How does an antibody grip a surface where greasy side chains sit shoulder to shoulder with charges? Our site, on a DUF6916 family protein from Paenibacillus barengoltzii, mixes isoleucines and valines with lysines, arginines and acids, largely along strands. Covering the nonpolar groups risks taking water away from their charged neighbours.

Here is the target: MSKQWGYTTAREWIGDSVLVHPEGEEALSLRLVKVIDKGAAGPYEQFSLLFSGAVDRFLRQGLYRVEHPSVGSALWMLVPVGQDEDGYVYEAAFSISKTAESSKREEKRV

And here is the starting antibody Fv: VH: EVQLQQSGADLVKPGASVKLSCTASGFNARLIVSHWVKQRPEQGLEWIGRIIALDGKIKYDPKFQGKATITTDTSSNTAYLQLSSLTSEDTAVYYCASDWLDSPFILRYWGQGTSVTVSS VL: DIQMTQSPASLSASVGETVTITCRASGNINNYLAWYQQKQGKSPQLLVYSASNLADGVPSRFSGSGSGTQYSLKINSLQPEDFGSYYCQHDSIFTTTFGGGTKLEIK

Predicted starting complex, target first:
């Protein structure tokens, strides 16, 4: 079951991991290493999450079921964008309706 | 207000080492990424490397591997850049700059720069 | 590794003119590109992030555009305070690359 969350919530769990369930494969853990603020598009906040991990398993671009206590269970598009020392790096991009939580971005805005 | 305060100018001899400092204030230290940037006289900006406060991981541009050593003291919110085996090519202004793990890929705040002059 | 090619290296223009500075990446950088202004003797200052977003306090005469491998900074109606050096910057998973810079001088 999906939970309501957004940019402000995601910043709080940088360093935590999500569990990814590729169809027909064992689950793997990816660590949230960055949240990228992309600004607002009208009533929507736009941002990306960068995940790293699984040095010996590559996920091709696609929709994957992910789990995290703050998210619940959801389908995310994961796009491989590079590598770091912990494995492959994936981007998940979001456009989510603004909430009262969006106002906290101004205190940490660049 | 976020501020990055750098150590003062240095005049040093070839073959010596120098250690520059950059102290950050006015921010949450958990998510900071501290970068070092070199600018030789009348030249462009060269990225040296960075350290991530959250996990201590360091990355250098390959051309500075072995020349530069980046460290931090998290209790004082200070990042350090040590340059070894100095030559005239190390004469430059060195900037610290900050990014955050919860921001766009940008260097939002910059220190005032530290001038290092290597002369015989 | 991504290389950034910035052009022109130098540019002369008059107050009131419109100028464009470009950066070409050696591979797709997915709009992870920023622009900085550096006045002589000063630290660089952020102008544009994520290819097209103006940083707070930057005049609207500045605009960024582009996608994929090709990006531009446009300065409409140049003001005296706009002269100086400009740099593009790409961050590839916590590694940073700067373009070679553009020196914008008064004609």

Numbering runs sequentially along each chain. Antibody residues are labelled heavy or light; the others belong to the target. Every structure and binding effect we discuss is computed by a predictive model, not measured. We compare each design with the baseline, the best so far.

## Design 1: heavy L101Q

We begin in CDR-H3, where heavy Leu101 rests against Ile14 and pairs its backbone with Val35. With glutamine there, the antibody is predicted to bind far worse. No reliable pose emerges. Glutamine could offer the same backbone bond, so the likely trouble is a polar amide facing a greasy isoleucine.

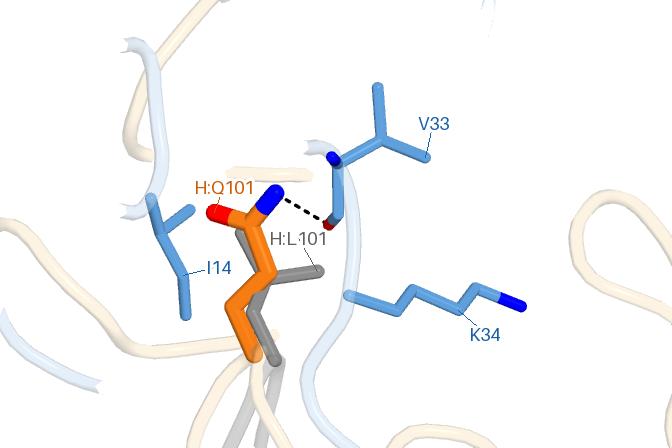
Heavy L101Q near Ile14, Val33 and Lys34, with the old side chain gray, the new one orange and target residues blue. Only one of the repeated predictions is pictured each time, with dashes for its possible hydrogen bonds; only those that persist from model to model count as bonds in the text.

## Design 2: heavy R30E

Heavy Arg30, in CDR-H1, hydrogen-bonds to the backbone of Ile14. Reverse its charge and predicted affinity is much lower. The model cannot settle on a complex. Glutamate probably fails to replace arginine as a hydrogen-bond donor, and nearby Glu12 may repel it.

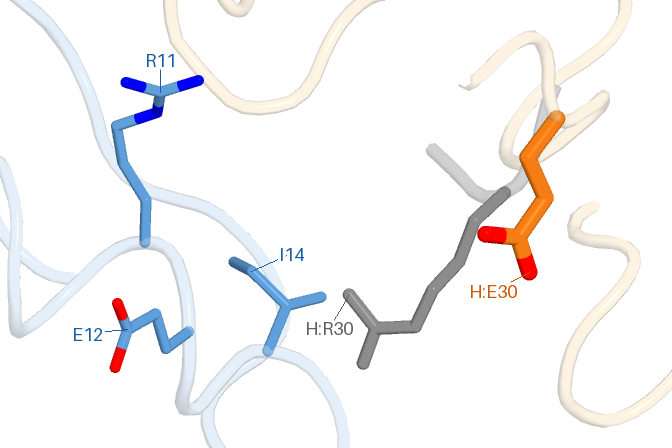
Heavy R30E beside Arg11, Glu12 and Ile14.

## Design 3: heavy S103D

Heavy Ser103 uses its backbone to bond with both Lys34 and Val35. Aspartate here is expected to reduce affinity sharply. The placement becomes uncertain, perhaps because a loop lying so close to a strand has little room for a larger, charged group.

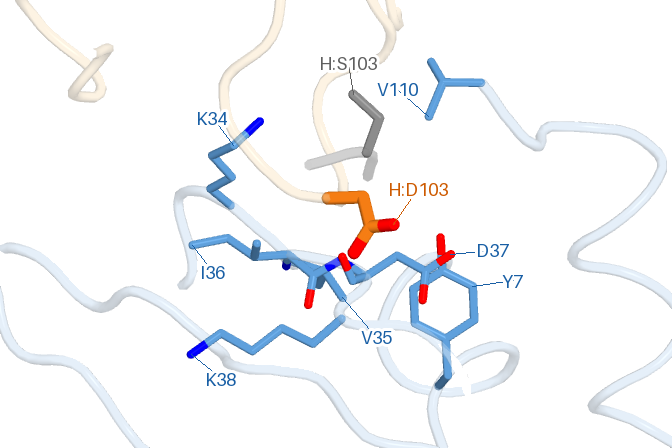
Heavy S103D, overlaid on the baseline pose, along the stretch from Lys34 to Lys38.

## Design 4: heavy F105L, light D56M/F94L

Heavy Phe105 lies against Lys34, Ile36 and Leu50, while light Asp56 and light Phe94 have no lasting target contact. The predicted effect of changing all three is strongly negative. We get no trustworthy pose. Losing the heavy-chain ring is the obvious suspect, but this combination cannot isolate it.

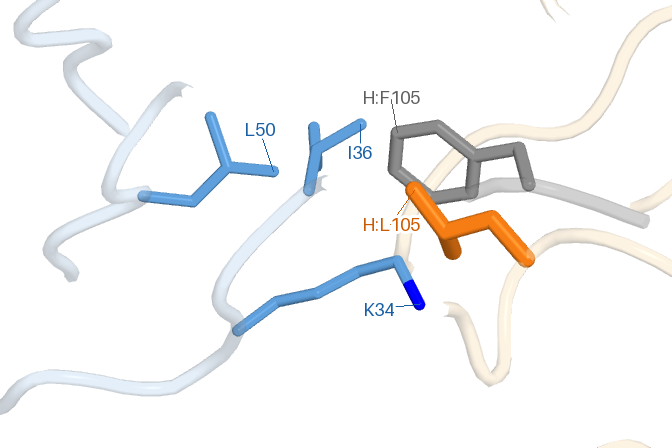
Heavy F105L, overlaid on the baseline pose, with Lys34, Ile36 and Leu50.

## Design 5: heavy D99W

Heavy Asp99 forms a salt bridge with Lys34. Substituting tryptophan is predicted to weaken binding greatly. The complex is left undefined. Both the missing charge and a bulky ring at the base of CDR-H3 could contribute.

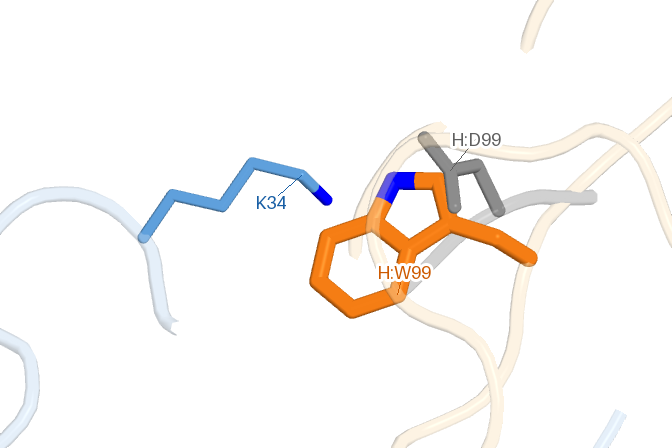
Heavy D99W, overlaid on the baseline pose, near Lys34.

## Design 6: heavy F105K

Now heavy Phe105 alone changes, trading the ring that covers Lys34, Ile36 and Leu50 for lysine. This design is predicted to bind worse. The lysine finds no stable partner, and heavy Ser103 loses its bond to Lys34. A flexible cation seems a poor cover for a greasy patch that already carries a positive charge.

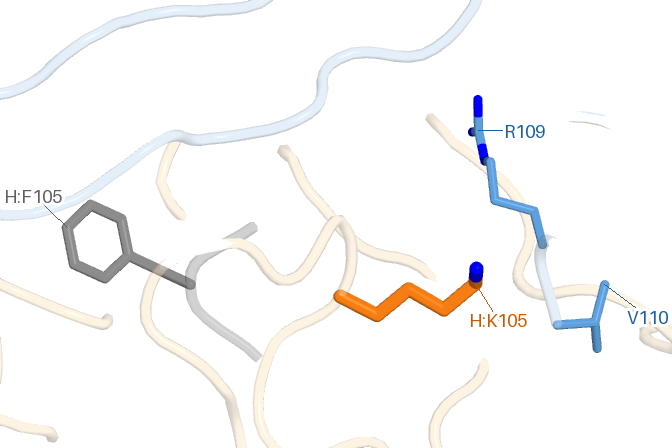
Heavy F105K with Arg109 and Val110, the old binder overlaid on the new pose.

## Design 7: heavy D102E, light Y32W/I93F

Heavy Asp102 lies against Arg11, forms a salt bridge with it, and bonds to Tyr7 through its own backbone. Light Tyr32 touches Ile36 and hydrogen-bonds to Glu91, and light Ile93 touches Val89. Enlarge all three and predicted affinity falls steeply. No dependable pose remains. Crowding is plausible, though we cannot assign it to any one edit.

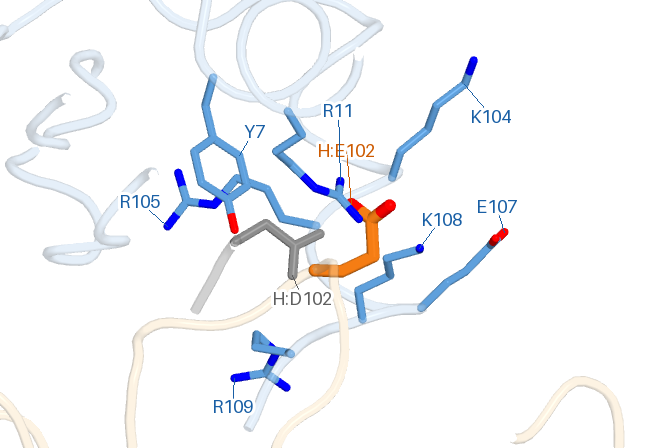
Heavy D102E, overlaid on the baseline pose, near Tyr7 and Arg11.

## Design 8: heavy W100L/I106A

Heavy Trp100 reaches Lys34 through its backbone, and heavy Ile106 leans on Val110. Shrinking both is expected to enhance affinity, and this becomes our baseline.

Heavy Leu100 keeps the backbone bond, while heavy Ala106 lets go of Val110. In CDR-H2, heavy Lys59 gains salt bridges to Asp84 and Asp86 as heavy Lys57 loses its bridge to Asp86. Less bulk may let the antibody settle differently, but neither edit can take the credit alone.

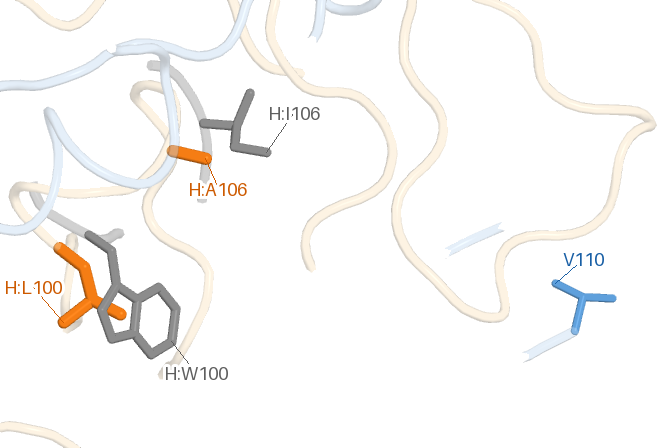
Heavy W100L/I106A with Val110.

## Design 9: light T96S

Light Thr96, in CDR-L3, makes no sustained contact with the target. Removing its methyl group is predicted to strengthen binding, so we carry the edit forward. The serine also stays off the target, although heavy Pro104 regains its packing against Asp37. The effect is presumably indirect, and the contacts do not really explain it.

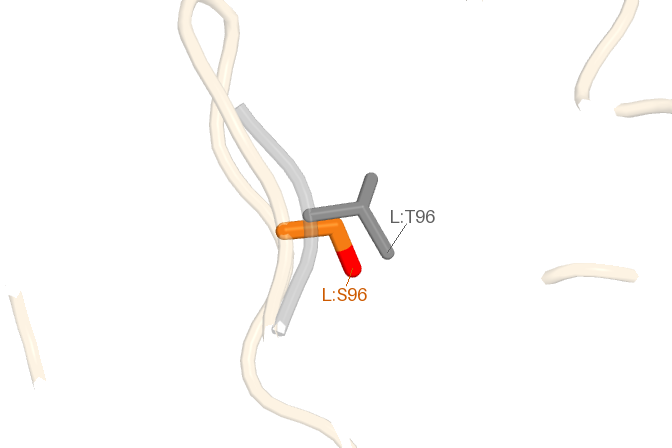
Light T96S, with no target residue close enough to draw.

## Design 10: heavy I32L

Heavy Ile32 sits in CDR-H1 without a regular target partner. With leucine, predicted affinity is about the same, and the baseline stands. Leucine finds no partner either. Heavy Leu54 slips off Ile14 and light Ile93 off Val33, apparently at little cost.

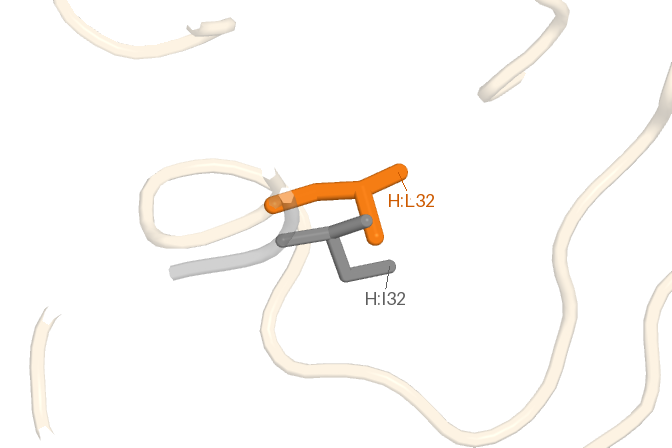
Heavy I32L, with no target residue within drawing range.

## Design 11: heavy I52T

Heavy Ile52, in CDR-H2, likewise has no persistent contact. The predicted effect of threonine is neutral, so we leave the edit behind. Threonine stays clear of the target, while heavy Lys57 recovers its bridge to Asp86 and light Phe94 meets Val81. Extra contacts evidently need not raise predicted affinity.

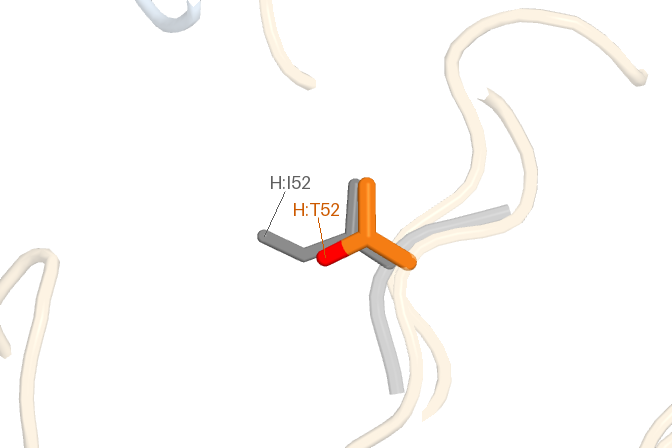
Heavy I52T, with no target residue near enough to show.

## Design 12: heavy S34T

Heavy Ser34 is another CDR-H1 residue that does not engage the target. Adding a methyl group leaves predicted binding essentially unchanged, and we keep the baseline. The threonine remains out of contact, and light Ile93 loses Val33. This position seems to have room for the modest change.

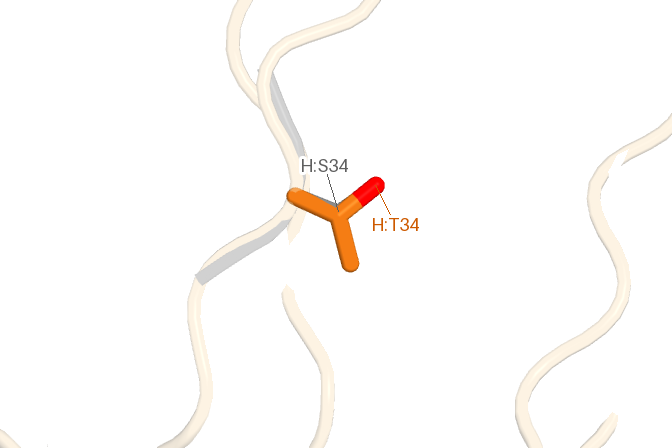
Heavy S34T, with no target residue close enough to appear.

## Design 13: heavy F105G

What if heavy Phe105, our cover for Lys34, Ile36 and Leu50, loses its side chain altogether? Predicted affinity is lower. Glycine only grazes Lys34, and the links from heavy Ser103 to Lys34, heavy Pro104 to Asp37 and heavy Lys59 to Asp84 disappear. Light Tyr32 picks up Leu50 and Val81, and heavy Lys57 bridges to Asp86, but these apparently cannot replace a ring that may also brace the loop.

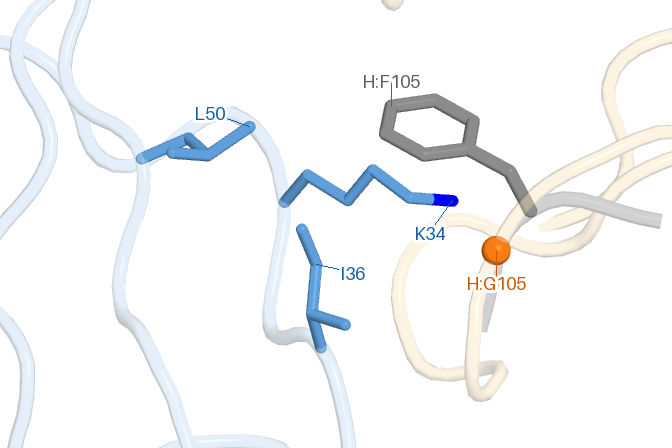
Heavy F105G facing Lys34, Ile36 and Leu50.

## Design 14: heavy L100S/F105K, light I93V

Heavy Leu100 bonds to Lys34 through its backbone, heavy Phe105 covers its usual patch, and light Ile93 now touches Val33, Lys34 and Val89. Together, these edits are predicted to weaken binding severely.

Heavy Ser100 preserves the backbone bond, heavy Lys105 reaches Lys34 and Ile36, and light Val93 keeps only Val89. Heavy Lys57 gains Asp86, but the bridges from heavy Asp99 to Lys34 and heavy Lys59 to Asp84 break. Thinner nonpolar packing is a reasonable explanation, with each edit's share unknown.

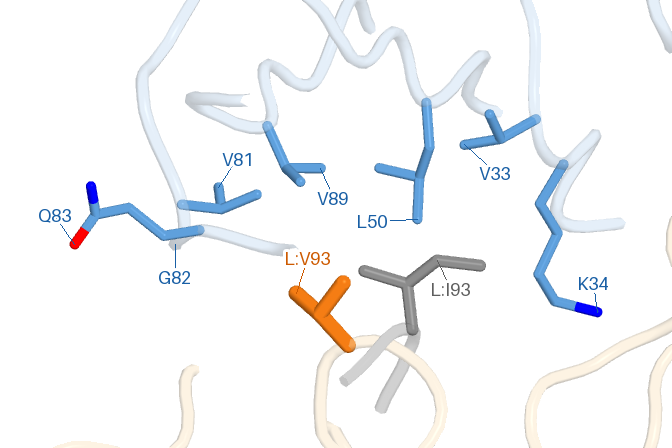
Light I93V among Val33, Lys34, Leu50 and Val89.

## Design 15: heavy I52T/I58T/F105Y

Heavy Ile52 and heavy Ile58 have no lasting hold on the target, whereas heavy Phe105 contacts Lys34, Ile36 and Leu50. This combination is predicted to bind better, and all three edits enter the baseline.

Neither threonine engages the target. Heavy Tyr105 keeps Lys34 and Ile36, though not Leu50. Heavy Lys57 bridges to Asp86, while heavy Asp99 loses its bridge to Lys34. Tyrosine may suit a patch that is partly greasy and partly charged. Still, heavy I52T was neutral alone and the other two are untested singly, so the source of the gain stays open.

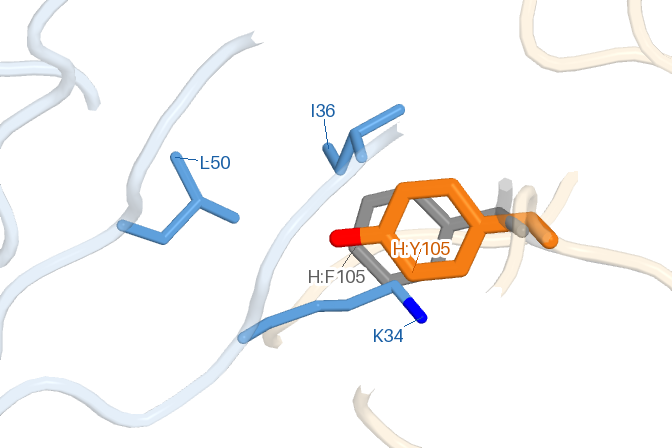
Heavy F105Y against Lys34, Ile36 and Leu50.

## Design 16: heavy D99L

By now heavy Asp99 merely brushes Lys34. Changing it to leucine is expected to reduce affinity drastically. The model finds no convincing pose. With the salt bridge already gone, direct contacts do not account for this. Since tryptophan also fared badly, aspartate may help shape CDR-H3 or offset the nearby positive charge.

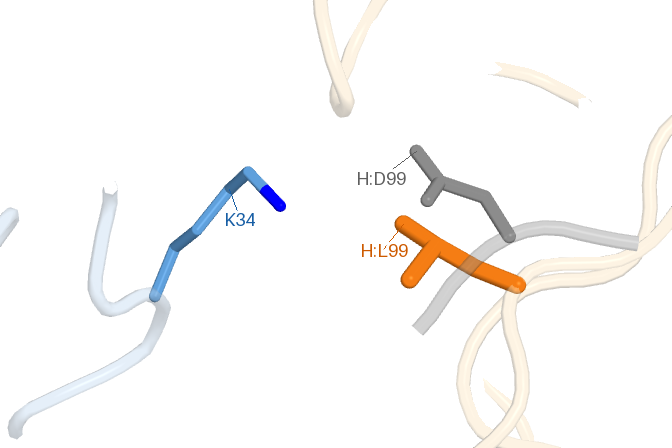
Heavy D99L, overlaid on the baseline pose, beside Lys34.

## Design 17: heavy S103T

Heavy Ser103 still bonds to Lys34 through its backbone. With threonine, predicted affinity is far lower. That bond is gone, leaving just a glancing touch on Arg11. Taken with the aspartate result, this suggests a tight spot where even an extra methyl group disturbs the loop.

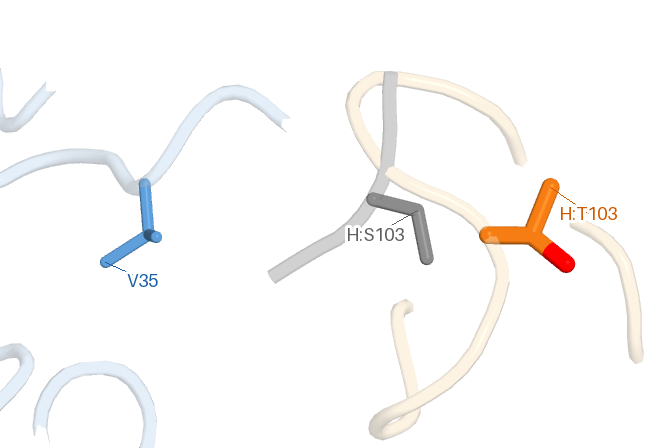
Heavy S103T next to Val35.

## Design 18: heavy Y105L

Heavy Tyr105 lies against Lys34 and Ile36. The predicted effect of leucine is large and negative.

Leucine touches the same residues, but the pose shifts. Heavy Leu54 leaves Ile14, and heavy Lys59 loses its bridges to Asp84 and Glu85. New contacts join heavy Lys57 to Glu85, heavy Ser103 to the Asp37 backbone and light Tyr32 to Glu91, without making up the loss. Given lysine and glycine as well, the position seems to need a flat aromatic face, beyond simple greasiness.

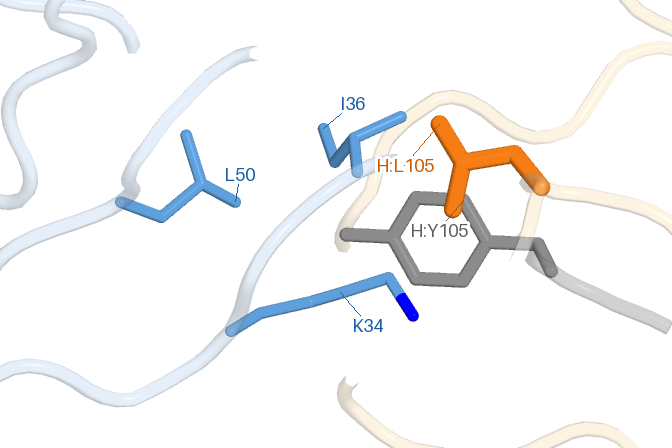
Heavy Y105L with Lys34, Ile36 and Leu50.

## What the target asks for

Our best is design 15, carrying heavy I52T/I58T/W100L/F105Y/I106A and light T96S. Its interface is modelled with confidence, and it is predicted to bind far better than the starting antibody.

Here is its sequence: VH: EVQLQQSGADLVKPGASVKLSCTASGFNARLIVSHWVKQRPEQGLEWIGRITALDGKTKYDPKFQGKATITTDTSSNTAYLQLSSLTSEDTAVYYCASDLLDSPYALRYWGQGTSVTVSS VL: DIQMTQSPASLSASVGETVTITCRASGNINNYLAWYQQKQGKSPQLLVYSASNLADGVPSRFSGSGSGTQYSLKINSLQPEDFGSYYCQHDSIFTSTFGGGTKLEIK

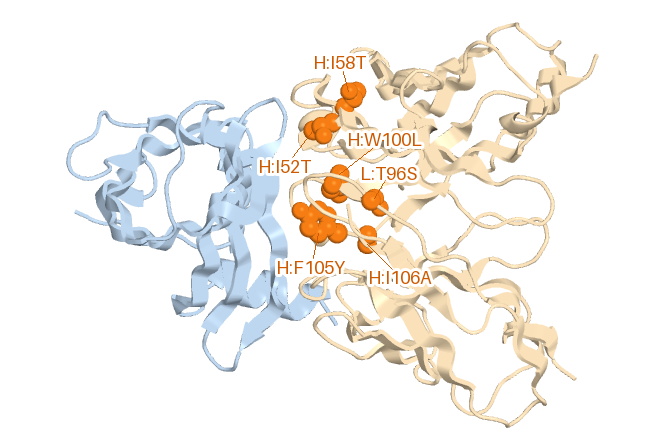
The final complex, with the target pale blue, the antibody pale orange and side chains changed from the start as orange spheres.

The predictions favor an interface centred on CDR-H3: an aromatic ring at heavy 105 over Lys34 and Ile36, a small serine at heavy 103, and a nonpolar leucine at heavy 101 against Ile14, its backbone paired with Val35. They also favor keeping heavy Arg30 at the Ile14 backbone and aspartate at heavy 99, even without a salt bridge. Smaller residues at heavy 100 and 106 are favored as a pair.

Around that centre, the model matches opposite charges: heavy Asp102 with Arg11, heavy Asp55 with Arg31, and heavy Lys57 and Lys59 with the acidic run from Asp84 to Asp86. Light Tyr32, Ile93 and Phe94 add packing. None of these was tested alone, so their individual importance is less certain.

What the predictions discourage is removing the ring at heavy 105, enlarging heavy 103, making heavy 101 polar, reversing the charge at heavy 30, or putting a hydrophobic side chain at heavy 99.